Designing a minibinder against a thiamine pyrophosphate-binding protein

How does a small helical protein cover a surface that is partly oily and partly charged? That was the problem posed by our target, a thiamine pyrophosphate-binding protein from Solirubrobacter. Its site mixed glycines, alanines and aromatic rings with acidic and basic side chains, which are costly to bury without a partner.

The target sequence: MSWQHELADAFVDAGVEVAAWVPDKRLAPIGERLVARGLTLRTLTREEECFGYAAGYRAAGGMPLVLLQCSGLGNSLNAIGSLVIPYGFGFPAVLSMRGTLGERNPSQMPLGRTTAGILDLLGVQPFSLAAGGDAARMARGAVATAEGARVLAPIILESALELT

The starting binder, 73 residues long: MDREERERREAFEKQEKYFDKLIKKLEKNGKNGNPENKDEAAALLALAIYNLLKEDGKGMDEIEEAVKEFLKR

Here is the predicted structure of the unmutated complex.
Amino acid sequence: MSWQHELADAFVDAGVEVAAWVPDKRLAPIGERLVARGLTLRTLTREEECFGYAAGYRAAGGMPLVLLQCSGLGNSLNAIGSLVIPYGFGFPAVLSMRGTLGERNPSQMPLGRTTAGILDLLGVQPFSLAAGGDAARMARGAVATAEGARVLAPIILESALELT
Amino acid sequence: MDREERERREAFEKQEKYFDKLIKKLEKNGKNGNPENKDEAAALLALAIYNLLKEDGKGMDEIEEAVKEFLKR
């Protein structure tokens, strides 16, 4: 079983009901597995809308998931800082860690440090899934943390993992 | 604070109050447990986010119509 399937299955088993995203090639296997498990995968035009969707779903009493390329985090700062955090909308997210245009070399990965720094400034603690890591435990932990602490619980997919 | 800045601040405060009221309504309706209400609440907030956070200028009728189209997908 692929790590993408293990991750998706564990989100479903932990009570995730829907996922929102702007389509992304690296996250597609996770999204496809969620749909195969019966979840709706909602396509939004902009990344910040994914956080609005998740906040609304959470406000209505459900548990959503956001799938996000890390470059979309910058486009979502206002939604996270002005909506998700102040209202305590706790839900998991999965962030793929790939470079923007021209940053395809793993040794040239300033975006990864920038992403962690942005989350740190927002007061959002990320979780990292490394190659060989326990994807199912990570998904369960992120949902439990998000629900119990009413916080955004992002899982960062480390670049070496995404190559496997 | 000059007149234009005061007017912008007052507009933000009105939008924040509307936003707070909307979120509380969505939370109350969600406790009633209808699954379609969750997706509708989510679509509403997703599509309203520009109007509420960036002053995009769309009216609520425009946003509600966009929600109907979104939910057909």

All the structures and binding outcomes here came from computation, and none was measured. Each round was compared with the template, meaning the best design up to that point.

Round 1. With E27M in helix 1 and Y50S in helix 2, the binder was predicted to bind worse. Its Glu27 had rested on target Ala59, and its Tyr50 had hydrogen-bonded to target Arg46. The variant had no reliable pose, so we could not tell which mutation mattered.

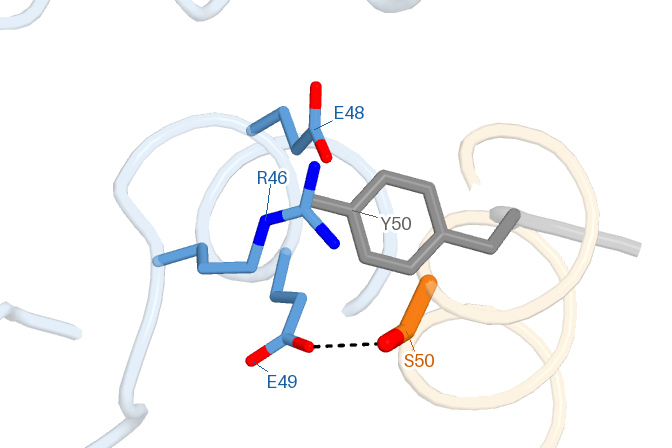
Y50S near target Arg46, Glu48 and Glu49, with the old side chain gray, the new one orange and the target's residues blue. Here and below, any dashes link polar atoms that lie close in one sampled model; the discussion ignores those that don't recur across predictions.

Round 2. P35R and A43L, both in helix 2, also gave worse predicted binding. Binder Pro35 had made no lasting contact, and Ala43 had only grazed target Tyr53. Leucine may have crowded that ring, but the new placement was too uncertain to say.

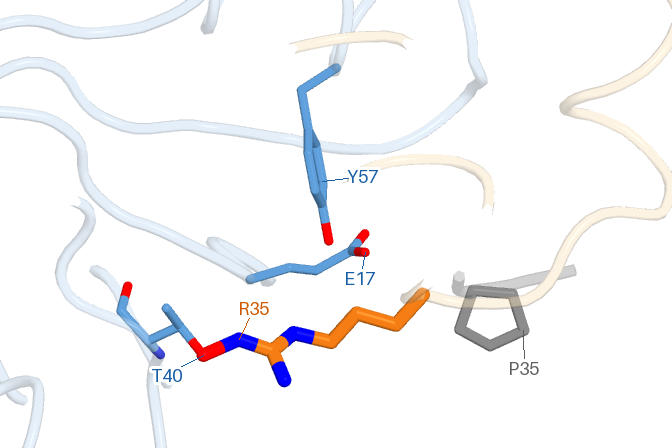
P35R beside target Glu17, Thr40 and Tyr57.

Round 3. Next came F19H and L26F in helix 1, and the design was predicted to bind far worse. Binder Phe19 had packed against target Tyr87, while Leu26 had brushed target Ala59 and Ala60. No dependable pose emerged. Histidine's polar ring may have suited the tyrosine less, or phenylalanine may have been too bulky beside the alanines.

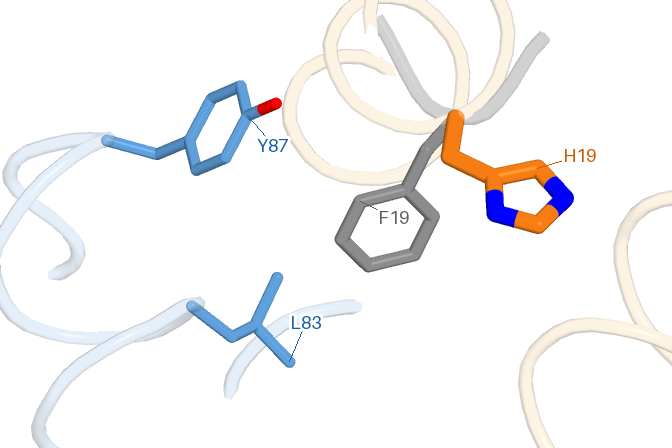
F19H, overlaid on the earlier design's pose, with target Leu83 and Tyr87.

Round 4. Pairing E27D in helix 1 with L71A in helix 3 made predicted binding far worse. The mutations shortened the binder side chains that had leaned on target Ala59 and skimmed target Arg42, respectively. Those modest contacts hardly explained the drop, and the variant could not be placed with confidence.

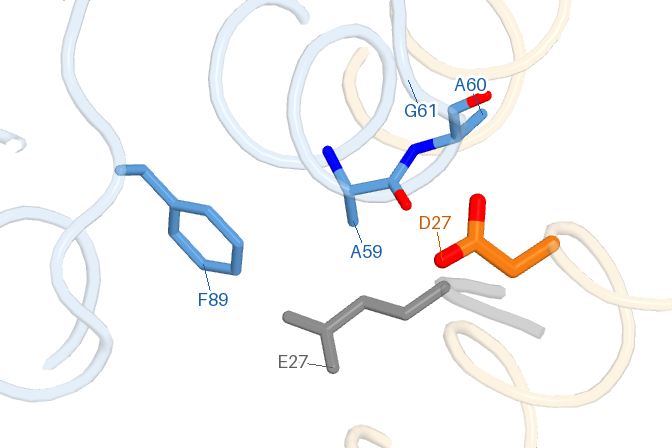
E27D, superimposed on the earlier design's pose, with target Ala59, Ala60, Gly61 and Phe89.

Round 5. A design carrying I23F in helix 1 and A42M in helix 2 was predicted to bind far worse. Binder Ile23 had nestled among target Leu83, Tyr87 and Phe89, and Ala42 had lain against target Tyr53 and Tyr57. Both mutations added bulk where the surfaces already met, so crowding was plausible, though no trustworthy pose confirmed it.

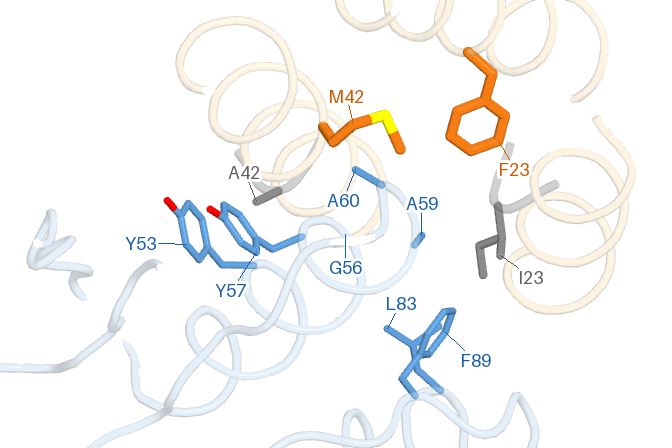
A42M and I23F among target Tyr53, Gly56, Tyr57, Ala59, Ala60, Leu83 and Phe89.

Round 6. I23Y with Y50H was predicted to bind worse. The first brought a large ring and a hydroxyl to the hydrophobic patch around target Leu83, and the second replaced the binder's hydrogen-bond partner for target Arg46. Either could have hurt, and the pose stayed unresolved.

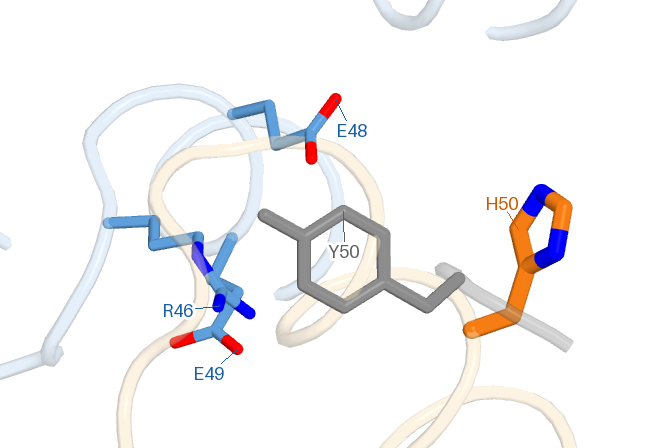
Y50H, laid onto the earlier design's pose, with target Arg46, Glu48 and Glu49.

Round 7. With A42G and A46G in helix 2, the binder was predicted to bind far better, and it became the template. The alanines had packed against target Tyr53, with position 42 also meeting Tyr57 and position 46 meeting Glu49. The glycines touched these residues only lightly and came near target Gly52. Glycine usually destabilizes a helix, but here losing the methyl groups may have let the two helices fit more closely. The pair shared the credit, and the gain came despite losing the hydrogen bond to target Arg46 and a salt bridge from binder Lys54 to target Glu48.

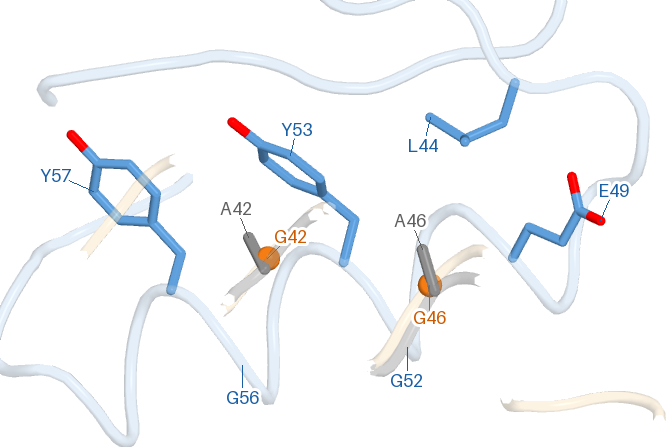
A42G and A46G facing target Leu44, Glu49, Gly52, Tyr53, Gly56 and Tyr57.

Round 8. On this glycine template, L26I with I49M was predicted to bind worse. Binder Ile26 pressed more firmly on target Ala59 and Ala60. In helix 2, Met49 reached target Ala79 and Leu83, whereas isoleucine had lain along Glu48 and Glu49. The salt bridge to target Glu48 returned, but binder Leu45 left target Gly52 and Phe70 lost a backbone hydrogen bond to target Arg42. The new packing seemed to come at the expense of the fit elsewhere.

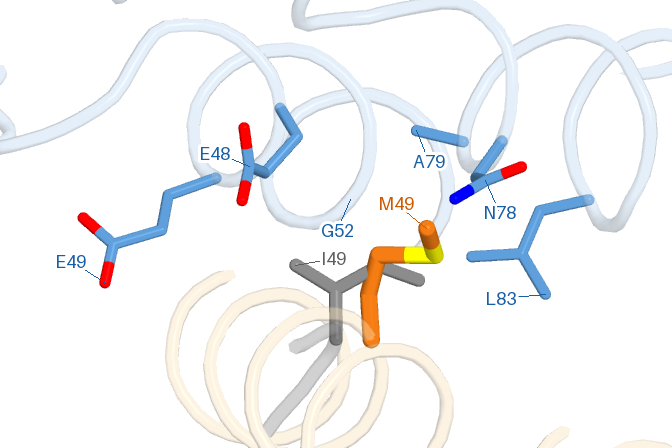
I49M with target Glu48, Glu49, Gly52, Asn78, Ala79 and Leu83.

Round 9. Combining G30L in helix 1 with I49M left the design predicted to bind far worse. Binder Gly30 had sat just within reach of target Ala60, perhaps leaving no room for leucine. With no credible pose, we could not separate that from the methionine's effect.

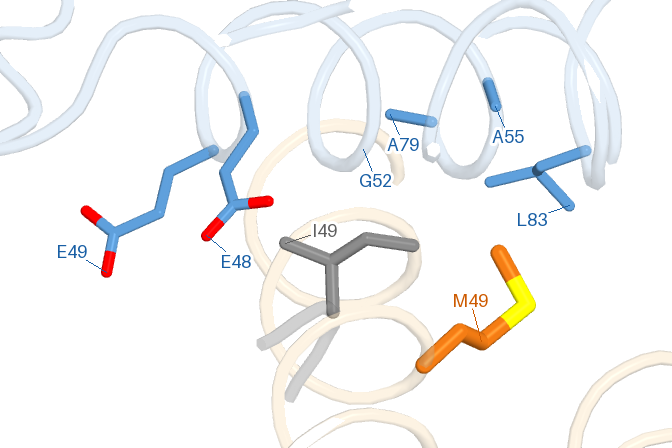
I49M, placed on the earlier design's pose, with target Glu48, Glu49, Gly52, Ala55, Ala79 and Leu83.

Round 10. For E27M and K31R in helix 1, the prediction was far worse binding. Binder Met27 only skimmed target Ala59, where glutamate had packed, and Arg31 brushed target Ala60, where lysine had made no regular contact. Binder Ile49 traded target Glu48 and Glu49 for Leu83, and Phe70 again lost its backbone hydrogen bond. As in round 8, this suggested a less favorable seating.

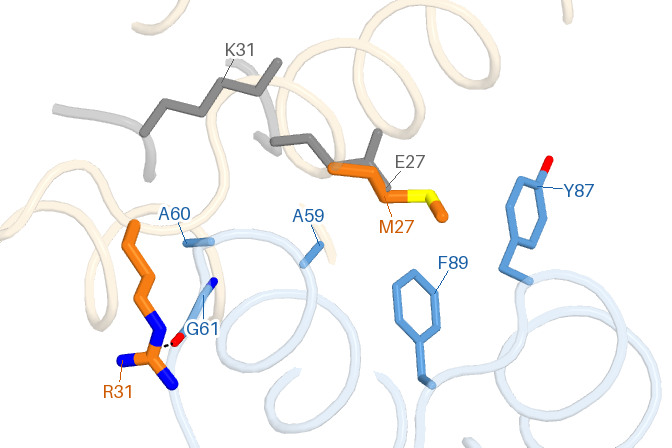
E27M and K31R near target Ala59, Ala60, Gly61, Tyr87 and Phe89.

Round 11. L26R together with Y50F was predicted to bind far worse. Arginine put a long, charged side chain opposite target Gly56, Ala59 and Ala60, which offered no countercharge. Phenylalanine removed a hydroxyl from a ring that had only grazed target Arg46 and Glu48. Both were plausible costs, but the pose was too doubtful to check.

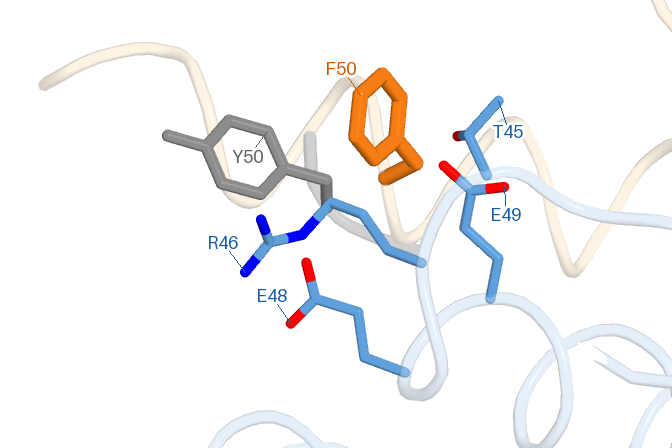
Y50F beside target Thr45, Arg46, Glu48 and Glu49.

Round 12. The helix 2 mutations K38R and G42N likewise gave far worse predicted binding. Binder Lys38 had formed a salt bridge with target Glu17 while lying across Tyr57 and Ala60. Arginine kept the charge but changed the shape, and asparagine refilled the space opened near target Tyr53. Crowding was a reasonable guess, although no firm pose was found.

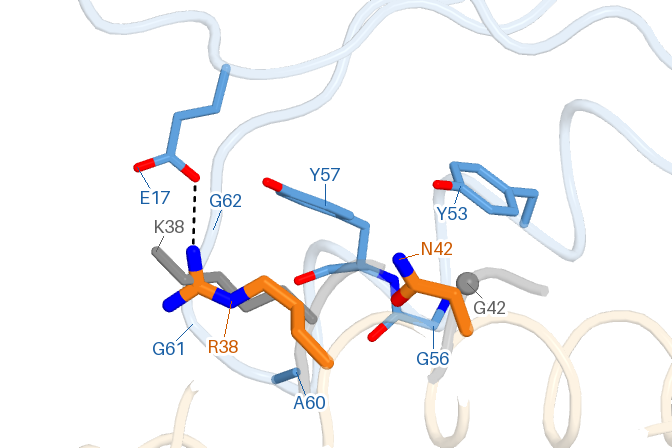
K38R and G42N with target Glu17, Tyr53, Gly56, Tyr57, Ala60, Gly61 and Gly62.

Round 13. With L26A in helix 1 and L53A in helix 2, the design was predicted to bind better and took over as template. Binder Ala26 kept leucine's light touch on target Gly56, Ala59 and Ala60, while Ala53 gave up the packing on target Asn78 and Ala79. Binder Leu45 let go of target Leu83, but Ile23 gained it, and Phe19 reached target Ser82. Together, the smaller side chains may have let helix 1 settle onto the hydrophobic patch.

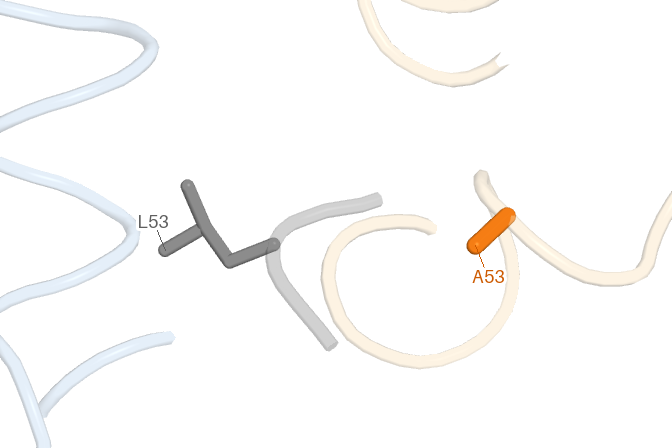
L53A, with the old binder laid onto the new pose and no target residue close enough to be drawn.

Round 14. P35R and Y50S, now combined, were predicted to bind better, and both were carried forward. Binder Arg35 packed against target Glu17, adding positive charge near an acid where proline had made no stable contact. Ser50 packed on and hydrogen-bonded to target Glu49, replacing the contacts with Arg46 that tyrosine had by then recovered. Each mutation had appeared in an earlier losing pair, so its value probably depended on its partner or on the template.

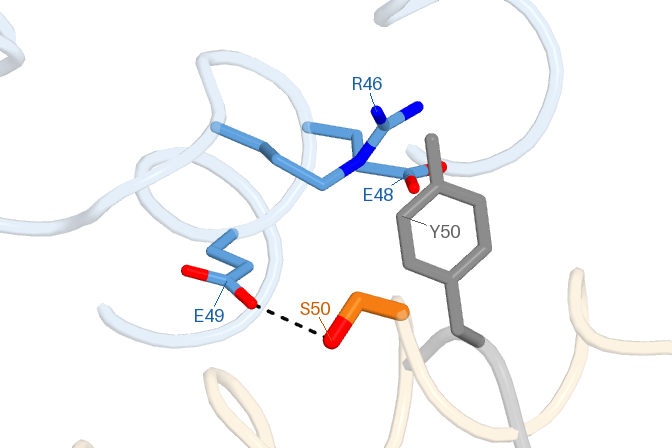
Y50S alongside target Arg46, Glu48 and Glu49.

Round 15. L45I in helix 2 and K54Q in the following loop left predicted binding about the same, and neither was kept. Binder Ile45 still covered target Gly52 and Gly56 but lost leucine's contact with Ala55. Neither residue at position 54 engaged the target steadily, which fitted the lack of change.

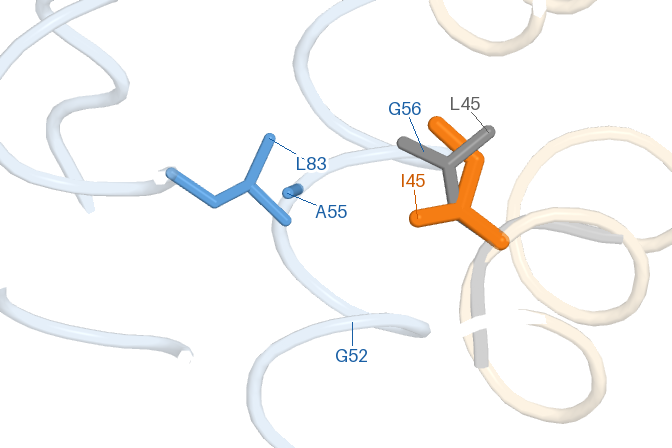
L45I facing target Gly52, Ala55, Gly56 and Leu83.

Round 16. When A26I accompanied K54Q, the binder was predicted to bind far worse. Its Ile26 packed on target Ala59 and Ala60, and Gln54 just reached target Arg46. Although binder Ile49 gained target Leu83, Ile23 lost it, and Phe19 came away from target Ser82 and Tyr87. Since K54Q had seemed tolerated in round 15, the likelier cause was the branched isoleucine propping helix 1 away.

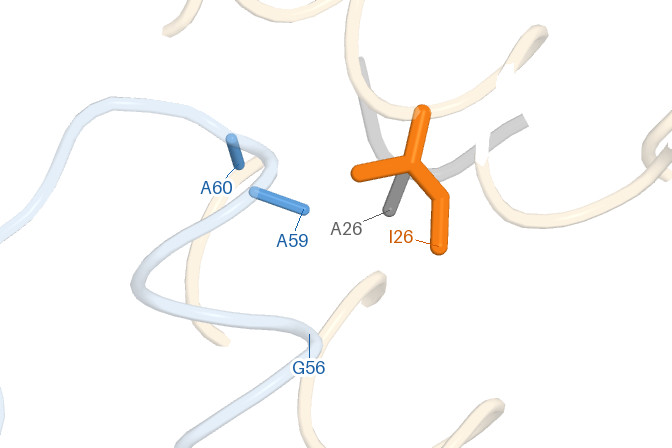
A26I opposite target Gly56, Ala59 and Ala60.

The best design was therefore that of round 14, carrying L26A, P35R, A42G, A46G, Y50S and L53A. It was predicted to bind far better than the start, with a confidently modelled interface.

Its sequence: MDREERERREAFEKQEKYFDKLIKKAEKNGKNGNRENKDEAGALLGLAISNLAKEDGKGMDEIEEAVKEFLKR

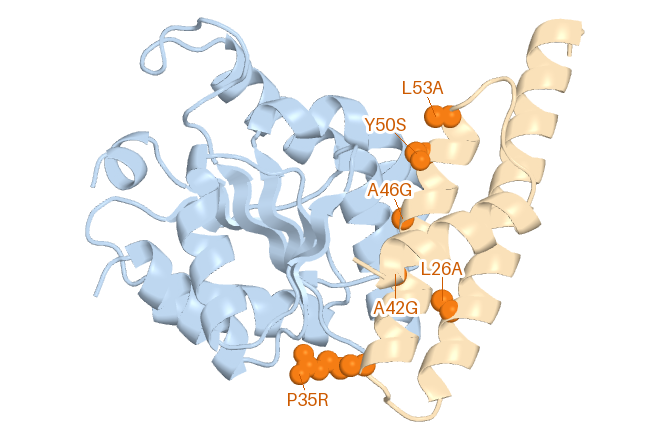
The final complex, with the target pale blue, the binder pale orange and side chains that differ from the start as orange spheres.

So what did this target want? The predictions favored a hydrophobic core, with binder Phe19 and Ile23 on the patch around target Leu83 and Tyr87, and Leu45 and Ile49 over the helix bearing target Gly52. Around it they favored glycine at binder positions 42 and 46 and alanine at 26 and 53, each tested as a pair.

At the rim, the favored design matched charges and hydrogen bonds. Binder Lys38 and Arg35 met target Glu17, Asp39 paired with target Arg42 and Tyr53, and Ser50 with target Glu49. Binder Gln15 and Asp20 hydrogen-bonded to target Asn78 and Tyr87, while Glu27 rested on target Ala59 and Phe70 on target Arg42 and Leu44.

The predictions argued against aromatic rings at binder position 23, bulky side chains at 26, 30 or 42, methionine at 49 and replacing Glu27, though all of these came with a second mutation. Above all, they favored leaving room for the helices to lie close together.